Nanobody variants against a pentapeptide repeat-containing protein

Target, a pentapeptide repeat-containing protein from Gammaproteobacteria (possibly one domain of it): MYGQGANFENADLSAAYLEFARLSGAKLHGAKLQAADLEMTWLSKADLKGASLADAKLQEAKLGESNLENADLRGTRQHYSNFQDSNMEGCQGCPQTWK

Starting nanobody: QVQLQESGGGLVQPGGSLRLSCAASGFTLSNYTMYWVRQAPEKGLEWVSTIKGGDGSTYYKESVKGRFTVSRDNAKNTLYLQMNSLKPEDAAQYYCATGSRPGLGYGLAYRGQGTQVTVSS

Folding the sequences together gives this model.
């Protein structure tokens, strides 16, 4: 069941309207998500290695346990998003540890 | 049990029109956000259009805006994509999809087999 997530490797989802989409476990390696509306999306355990999310709306997005290695999140809006236990090695614009 | 079946593709000349259909079974289509995506040979999937569940707001990839119209017929539980002014770059296998599995939802897991659109010169 959980091995049946959608395959979007290298997909062009730039500027896509994906608000509330359930993309947990999705294969998004290398996907183009620039300027996409991903508000309140479920991306838990998604593979986003090398994906470009520059300027995407990520408010309230759930990215727990996702792979964001070498992803580009510069310019994203991240209010209330969740990145718990995500791999952020080499990520640009991923959230920093804080208070 | 949940199925999406696309149809209505075919061969058209540039400037022609086609209406794609996506018959849904196993869930009430209008309660869920639905998507049209497409894939040309040897390319990745490309988002084309979204229609939101509930209010039915529509969104389009910039290159198809003004030419394509997504809609649904709730009585037939069917999603449509009206494609006008078709261009060679619109040729692809077209799929309808939902962003979640109805009920227990996982990813963009459900899409049909697709329907082929070919635009000849």
């Amino acid at each position: 069941m959980y091995g049946q997530g959608a395959n979007f490797e290298n997909a062009d989802l730039s500027a896509a309207y994906l608000e509330f989409a359930r993309l947990s476990g999705a294969k998004l390696h290398g996907a183009k998500l620039q300027a996409a509306d991903l508000e309140m999306t479920w991306l838990s355990k998604a593979d986003l290695k090398g994906a470009s999310l520059a300027d995407a709306k990520l408010q309230e997005a759930k990215l727990g346990e996702s792979n964001l290695e070498n992803a580009d999140l510069r310019g994203t809006r991240q209010h209330y998003s969740n990145f718990q236990d995500s791999n952020m090695e080499g990520c640009q614009g991923c959230p920093q540890t804080w208070k | 049990q949940v199925q999406l079946q696309e149809s209505g593709g075919g061969l058209v000349q540039p400037g022609g029109s086609l209406r794609l259909s996506c018959a849904a079974s196993g869930f009430t289509l209008s309660n869920y956000t639905m998507y049209w995506v497409r894939q040309a040979p040897e390319k990745g999937l490309e988002w084309v259009s979204t229609i939101k569940g509930g209010d039915g707001s529509t969104y389009y990839k910039e290159s198809v805006k003004g030419r394509f119209t997504v809609s649904r017929d709730n009585a037939k539980n069917t999603l449509y994509l009206q494609m006008n002014s078709l261009k060679p770059e619109d040729a692809a296998q077209y799929y309808c999809a939902t962003g979640s599995r109805p009920g227990l939802g996982y990813g963009l897991a459900y899409r049909g087999q697709g329907t082929q659109v070919t635009v000849s010169s």

The site lay in loops within the target's first 24 residues. Numbering is sequential along each chain. All structures and outcomes were computed rather than measured, so every statement about binding is a prediction.

In the starting binder, framework residues Leu45 and Trp47 made backbone hydrogen bonds with target Asp12, which also formed a salt bridge with binder Lys61. Thr50, Lys52 and Tyr59 of CDR2 gathered around target Tyr17, while CDR3 ran along the backbone of target Arg22. Each candidate was made from the current lead, initially this starting design, and compared with it.

Introducing Tyr59Val into the binder sharply lowered its predicted affinity. The CDR2 tyrosine had rested against target Tyr17, and a short, branched valine probably could not replace that ring. The candidate had no reliable modelled pose, so its own contacts were unknown.

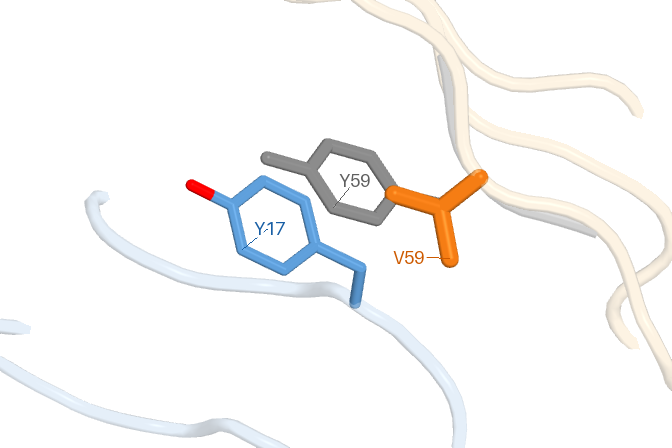
Tyr59Val beside target Tyr17, with the old side chain in gray, the new one in orange and the target in blue. Each close-up shows one of several predicted models, with close polar atoms joined by dashes; a bond that most other predictions lack is treated as absent in the text.

With Lys52Arg, Tyr59Leu and Ser100Phe in place, predicted binding fell steeply. Binder Lys52 and Tyr59 had both touched target Tyr17, the lysine also pairing with target Glu19, while Ser100 in CDR3 had met target Arg22. The candidate could not be placed with confidence, and the loss could not be assigned to one mutation.

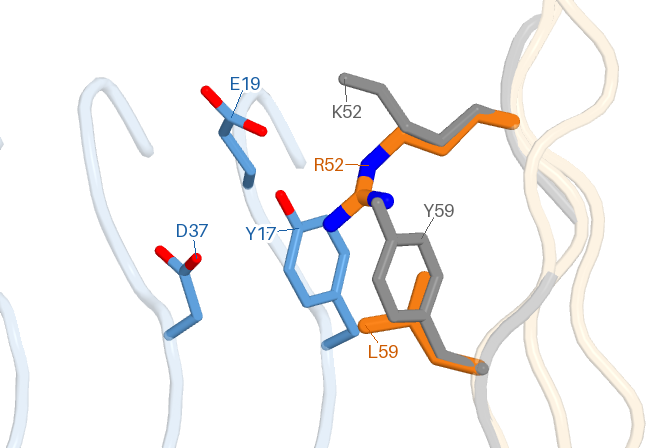
Lys52Arg and Tyr59Leu laid onto the earlier pose, near target Tyr17, Glu19 and Asp37.

The candidate carrying Lys52Arg, Gly99Phe and Tyr106Leu was expected to associate less readily than the current lead. Besides changing the lysine near target Tyr17 and Glu19, it altered CDR3, where Gly99 had made a backbone hydrogen bond with target Arg22 and Tyr106 had touched target Tyr2. No dependable pose emerged to explain the result.

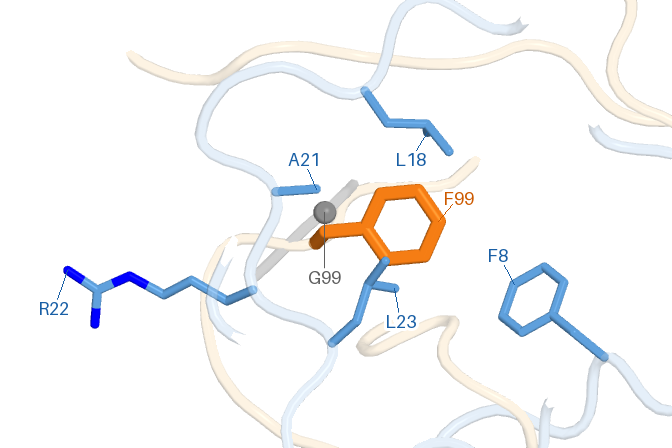
Gly99Phe laid onto the earlier pose, among target Phe8, Leu18, Ala21, Arg22 and Leu23.

Introducing Tyr59Arg lowered the computed affinity. Arginine is long enough to reach a neighbouring ring, but its flexible, charged side chain may have been a poor substitute for tyrosine against target Tyr17. Its placement remained uncertain.

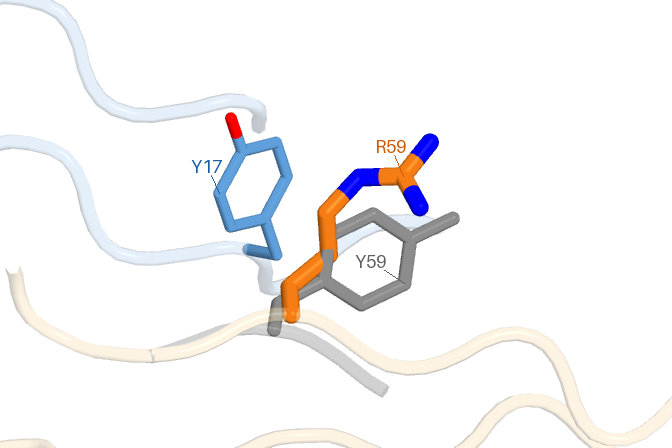
Tyr59Arg with target Tyr17.

With Gly99Trp in place, predicted binding rose. Glycine at this CDR3 position had offered only a backbone hydrogen bond with target Arg22. Tryptophan kept that bond and laid its rings against target Phe8, Leu18, Ala21 and Leu23. Covering this nonpolar patch, and so shielding it from water, probably explained the gain. The candidate became the current lead.

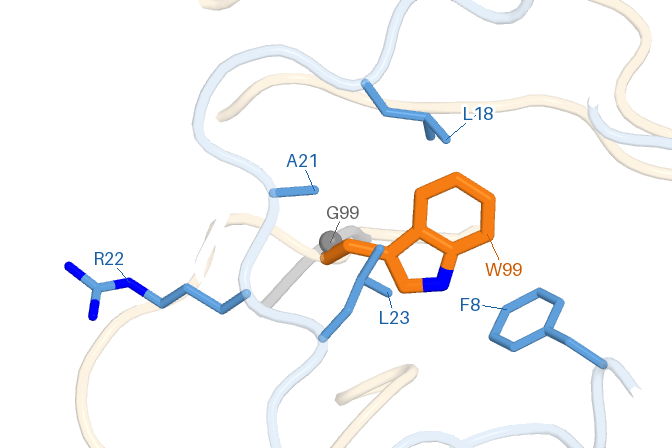
Gly99Trp with target Phe8, Leu18, Ala21, Arg22 and Leu23.

A candidate combining Lys52Arg, Trp99Gly and Gly107Ser was predicted to associate far less readily than the current lead. In the lead, binder Lys52 touched target Tyr17, and binder Gly107 made a backbone hydrogen bond with target Ser24. Removing the tryptophan from the nonpolar patch plausibly contributed, but there was no trustworthy pose, and the other mutations may also have mattered.

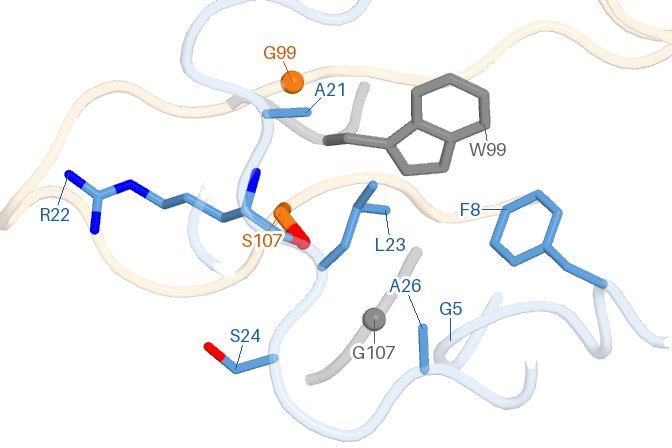
Gly107Ser and Trp99Gly laid onto the earlier pose, near target Gly5, Phe8, Ala21, Arg22, Leu23 and Ser24.

Introducing Trp99Phe, Tyr106Leu and Gly107Arg into CDR3 greatly reduced the modelled affinity. The binder shifted, and its Phe99 met target Phe8, Leu13 and Leu18, without the tryptophan's contacts to target Ala21, Arg22 and Leu23. Binder Arg107 lay against target Tyr2 in place of the glycine's bond to target Ser24, and binder Leu106 lost the tyrosine's already faint contacts. The shift could not be traced to a single mutation.

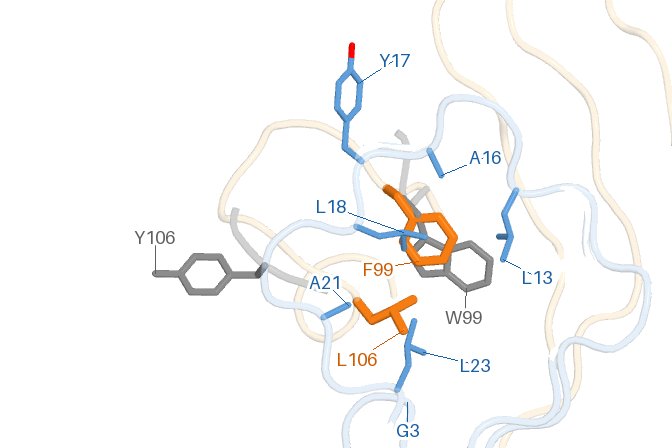
Trp99Phe and Tyr106Leu, with the old binder laid onto the new pose, near target Gly3, Leu13, Leu18, Ala21 and Leu23.

With Trp99Val in place, computed binding dropped sharply. Valine reached only Ala21 of the target's nonpolar patch, and the backbone bond with target Arg22 disappeared. A new contact between binder Tyr106 and target Ser24 did not compensate. The position appeared to need size as well as hydrophobicity.

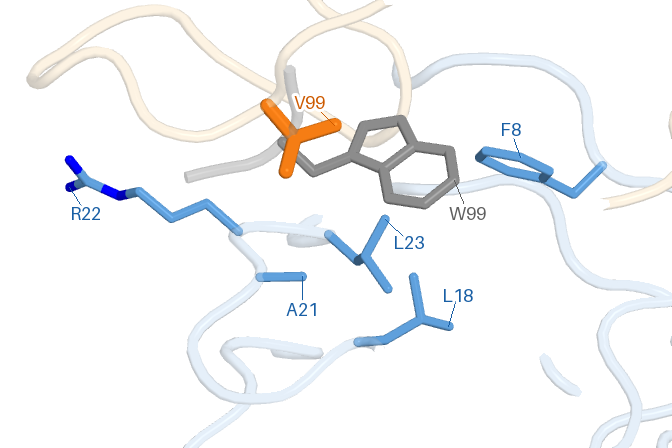
Trp99Val with target Phe8, Leu18, Ala21, Arg22 and Leu23.

The Arg101Asp candidate was expected to associate about as readily as the current lead. Both side chains at this CDR3 position only grazed target Arg22, which may explain why reversing the charge mattered so little. Binder Glu46 gained a contact with target Asp12, but the mutation was not carried forward.

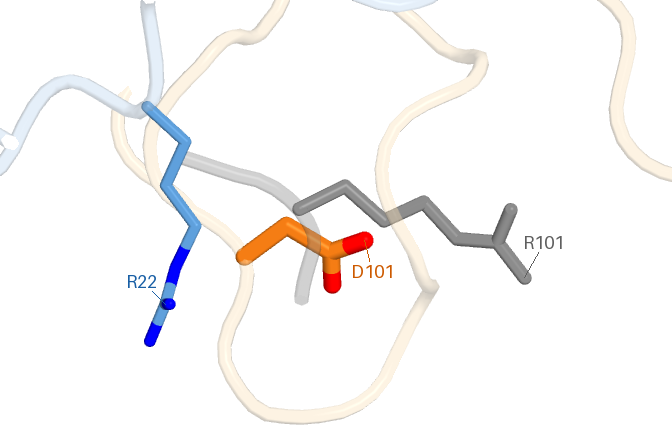
Arg101Asp with target Arg22.

Introducing Tyr35Val, Gly105His and Leu108Ile lowered predicted affinity by a wide margin. Tyr35 in CDR1 had leaned on target Leu18; in CDR3, Leu108 had touched target Gly5 and Gly105 had no lasting partner. The new complex was too uncertain for its contacts to explain the loss.

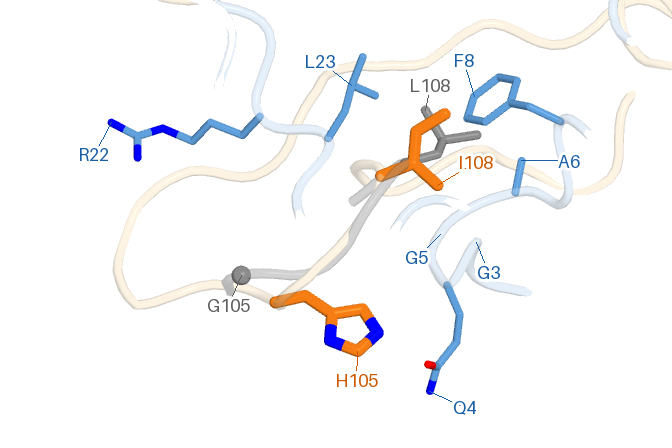
Leu108Ile and Gly105His laid onto the earlier pose, near target Gly3, Gln4, Gly5, Phe8 and Arg22.

With Lys52Trp, Tyr59Val and Ser100Thr in place, modelled binding fell heavily. Binder Lys52 and Tyr59 had flanked target Tyr17, whereas binder Ser100 had only brushed target Phe20 and Arg22. No reliable pose was found. Tyr59Val was a likely contributor, having been costly by itself in the starting design.

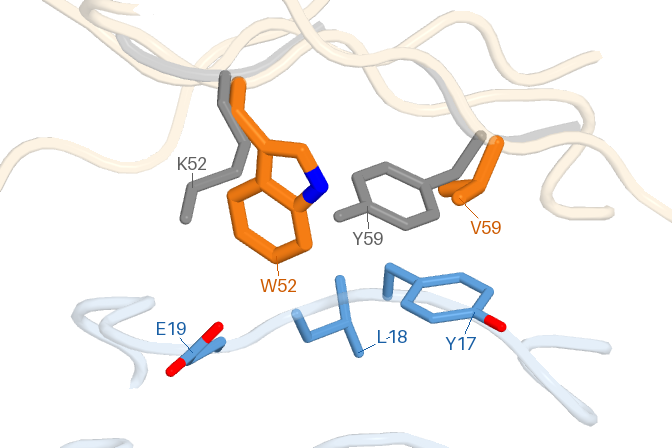
Lys52Trp and Tyr59Val with target Tyr17, Leu18 and Glu19.

The candidate with Thr33Asn, Trp99Phe and Arg101Gly was predicted to associate more readily than the current lead. In CDR1, Asn33 formed a hydrogen bond to the backbone of target Glu19, where threonine had made no stable contact. Binder Phe99 still covered target Phe8, Leu18, Ala21 and Leu23, though without the backbone bond to target Arg22, and binder Gly101 gave up a marginal contact with that arginine. The longer reach of asparagine's amide may have helped, but no mutation was tested alone. All three were carried forward in the new lead.

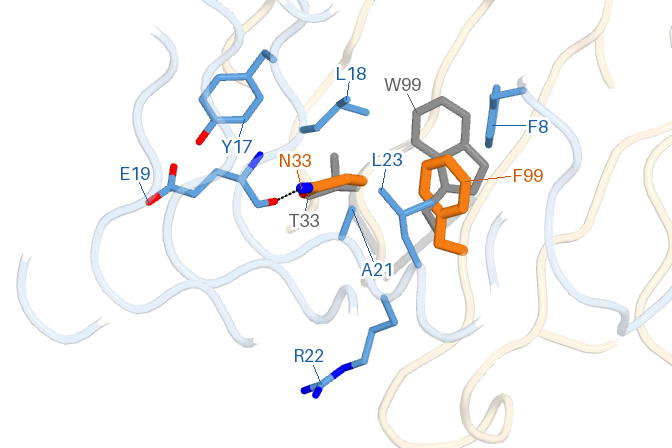
Trp99Phe and Thr33Asn with target Phe8, Leu18, Glu19, Ala21 and Leu23.

Introducing Lys52Asp, Leu108Gln and Tyr110Thr reduced the expected affinity. In the lead's CDR3, Leu108 had lain against target Gly3 and Gln4, and Tyr110 against target Tyr2 and Gly3. Their replacements only skimmed this N-terminal stretch. The looser fit may have outweighed a new hydrogen bond from binder Asp52 to target Tyr17 and a new contact between binder Tyr106 and target Ser24.

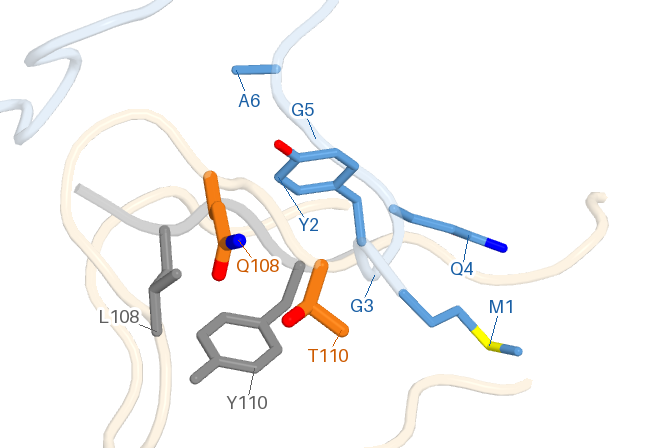
Leu108Gln and Tyr110Thr with target Met1 through Ala6.

With Tyr59Leu in place, predicted binding fell. Leucine still touched target Tyr17, but binder Thr50 lost both its packing against that residue and its hydrogen bond to the backbone there. Binder Tyr35 bonded to that backbone instead. The tyrosine at position 59 may therefore have helped hold its neighbours in position.

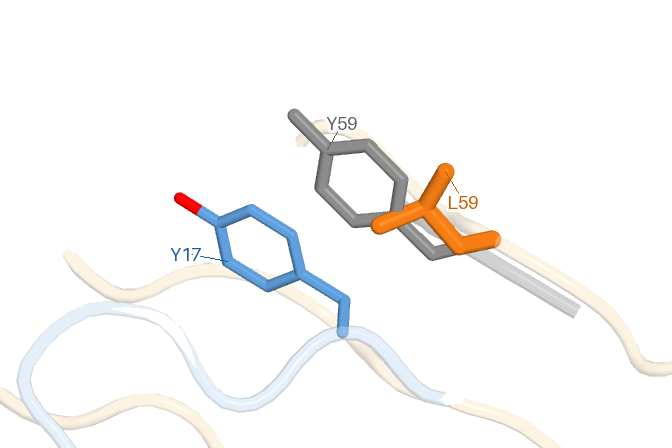
Tyr59Leu with target Tyr17.

The Tyr35Ile candidate was computed to associate about as readily as the current lead, and was not kept. Tyrosine had rested on target Leu18, while isoleucine scarcely reached it. This CDR1 contact seemed to contribute little, perhaps because binder Phe99 also covered that leucine.

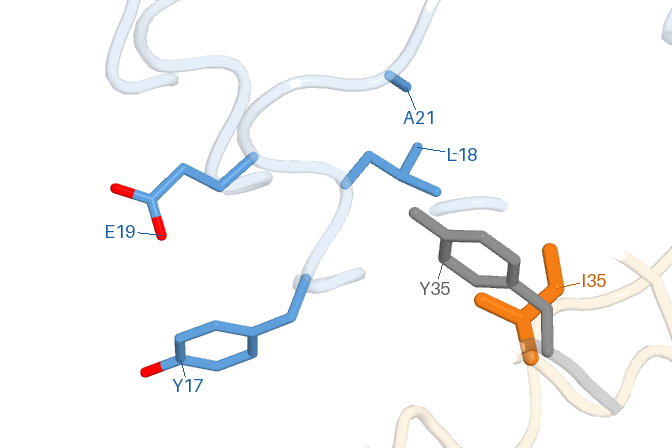
Tyr35Ile with target Tyr17, Leu18, Glu19 and Ala21.

Introducing Thr50Asn into CDR2 cut the predicted affinity severely. Threonine had both pressed against target Tyr17 and hydrogen-bonded to its backbone, whereas asparagine made only glancing contact. A new bond from binder Tyr35 to that backbone and a salt bridge from binder Lys52 to target Glu19 did not make up the difference. Threonine's compact pairing of hydroxyl and methyl groups apparently suited this spot.

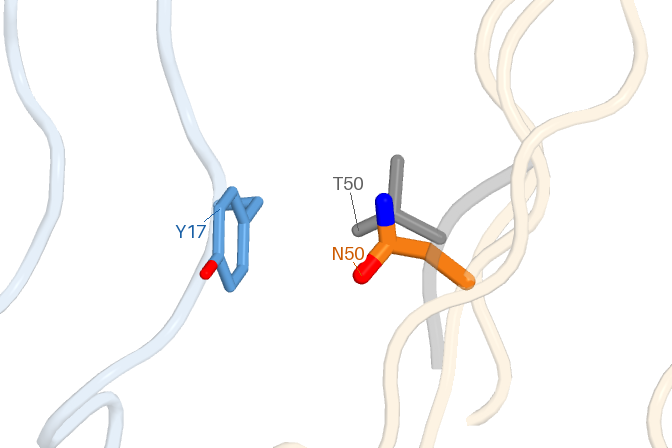
Thr50Asn with target Tyr17.

With Asn33Leu, Tyr59Glu and Leu108Asn in place, expected binding fell far below that of the current lead. The original residues had engaged target Glu19, Tyr17 and the Gly3–Gln4 pair, respectively. Leucine cannot make a side-chain hydrogen bond, and the other replacements offer less nonpolar surface, but without a credible pose these remained possible causes only.

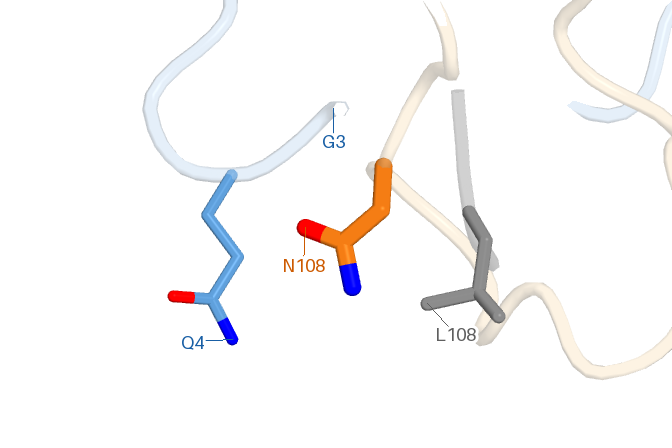
Leu108Asn with target Gly3 and Gln4.

The candidate bearing Asn33Asp, Tyr106Leu and Leu108Gly was predicted to associate much less readily than the current lead. Binder Asp33 lost the bond to the backbone of target Glu19, possibly because aspartate lacks the amide's hydrogen donor and shares glutamate's charge. Binder Leu106 touched target Ser24, where tyrosine had met target Arg22, and binder Gly108 no longer sat firmly against target Gly3 and Gln4. Any of these changes could have contributed.

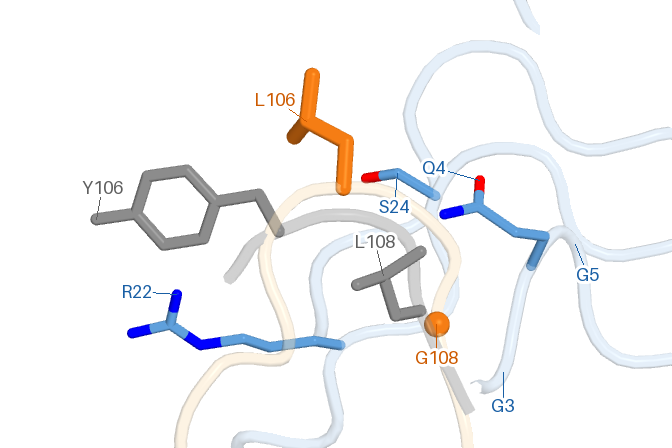
Tyr106Leu and Leu108Gly with target Gly3, Gln4, Gly5, Arg22 and Ser24.

Introducing Tyr59Ser, Gly107Ala and Tyr110Val lowered the modelled affinity. In the binder, Ser59 hardly reached target Tyr17, Val110 lost the contacts with target Tyr2 and Gly3, and Ala107 lost the glycine's faint ones. The bond to the backbone of target Tyr17 again passed from binder Thr50 to Tyr35. Removing the aromatic rings was a plausible cause, although the mutations were not separated.

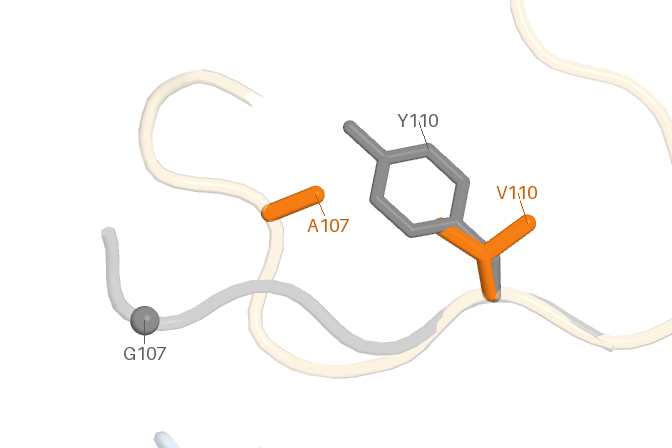
Gly107Ala and Tyr110Val, with the old binder laid onto the new pose and no target residue close enough to draw.

The best design overall was the lead formed by Thr33Asn, Trp99Phe and Arg101Gly. It differed from the start by Thr33Asn, Gly99Phe and Arg101Gly and was predicted to bind far better, with moderate confidence in its modelled interface.

Final nanobody: QVQLQESGGGLVQPGGSLRLSCAASGFTLSNYNMYWVRQAPEKGLEWVSTIKGGDGSTYYKESVKGRFTVSRDNAKNTLYLQMNSLKPEDAAQYYCATFSGPGLGYGLAYRGQGTQVTVSS

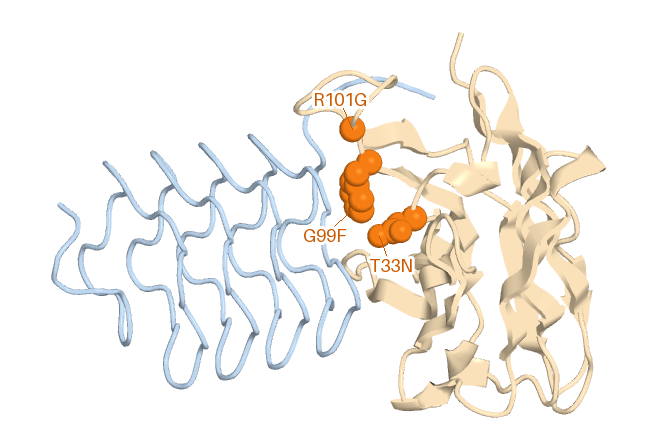
The whole final complex, with the target in pale blue, the binder in pale orange, and Thr33Asn, Gly99Phe and Arg101Gly marked as orange spheres.

Taken together, the predictions favored a large aromatic side chain at binder position 99, covering target Phe8, Leu18, Ala21 and Leu23. Tryptophan outperformed glycine and valine in direct comparisons. Phenylalanine covered the same patch in the best design, although it also appeared in poorer combinations. Around target Tyr17, the predictions favored binder Thr50, for its packing and hydrogen bond, and binder Tyr59, which valine, arginine and leucine each failed to match.

Support was less direct for binder Asn33 at the backbone of target Glu19, and for bulky Leu108 and Tyr110 along the target's N-terminus, because these changed only alongside other residues. Framework Leu45, Trp47 and Lys61 held the region around target Asp12 in both the starting and final designs, but were never varied. Binder positions 35 and 101 tolerated the single mutations tried. The predictions argued against a small residue at position 99, against losing the ring at position 59, and against trading Thr50's close fit for polar contacts elsewhere.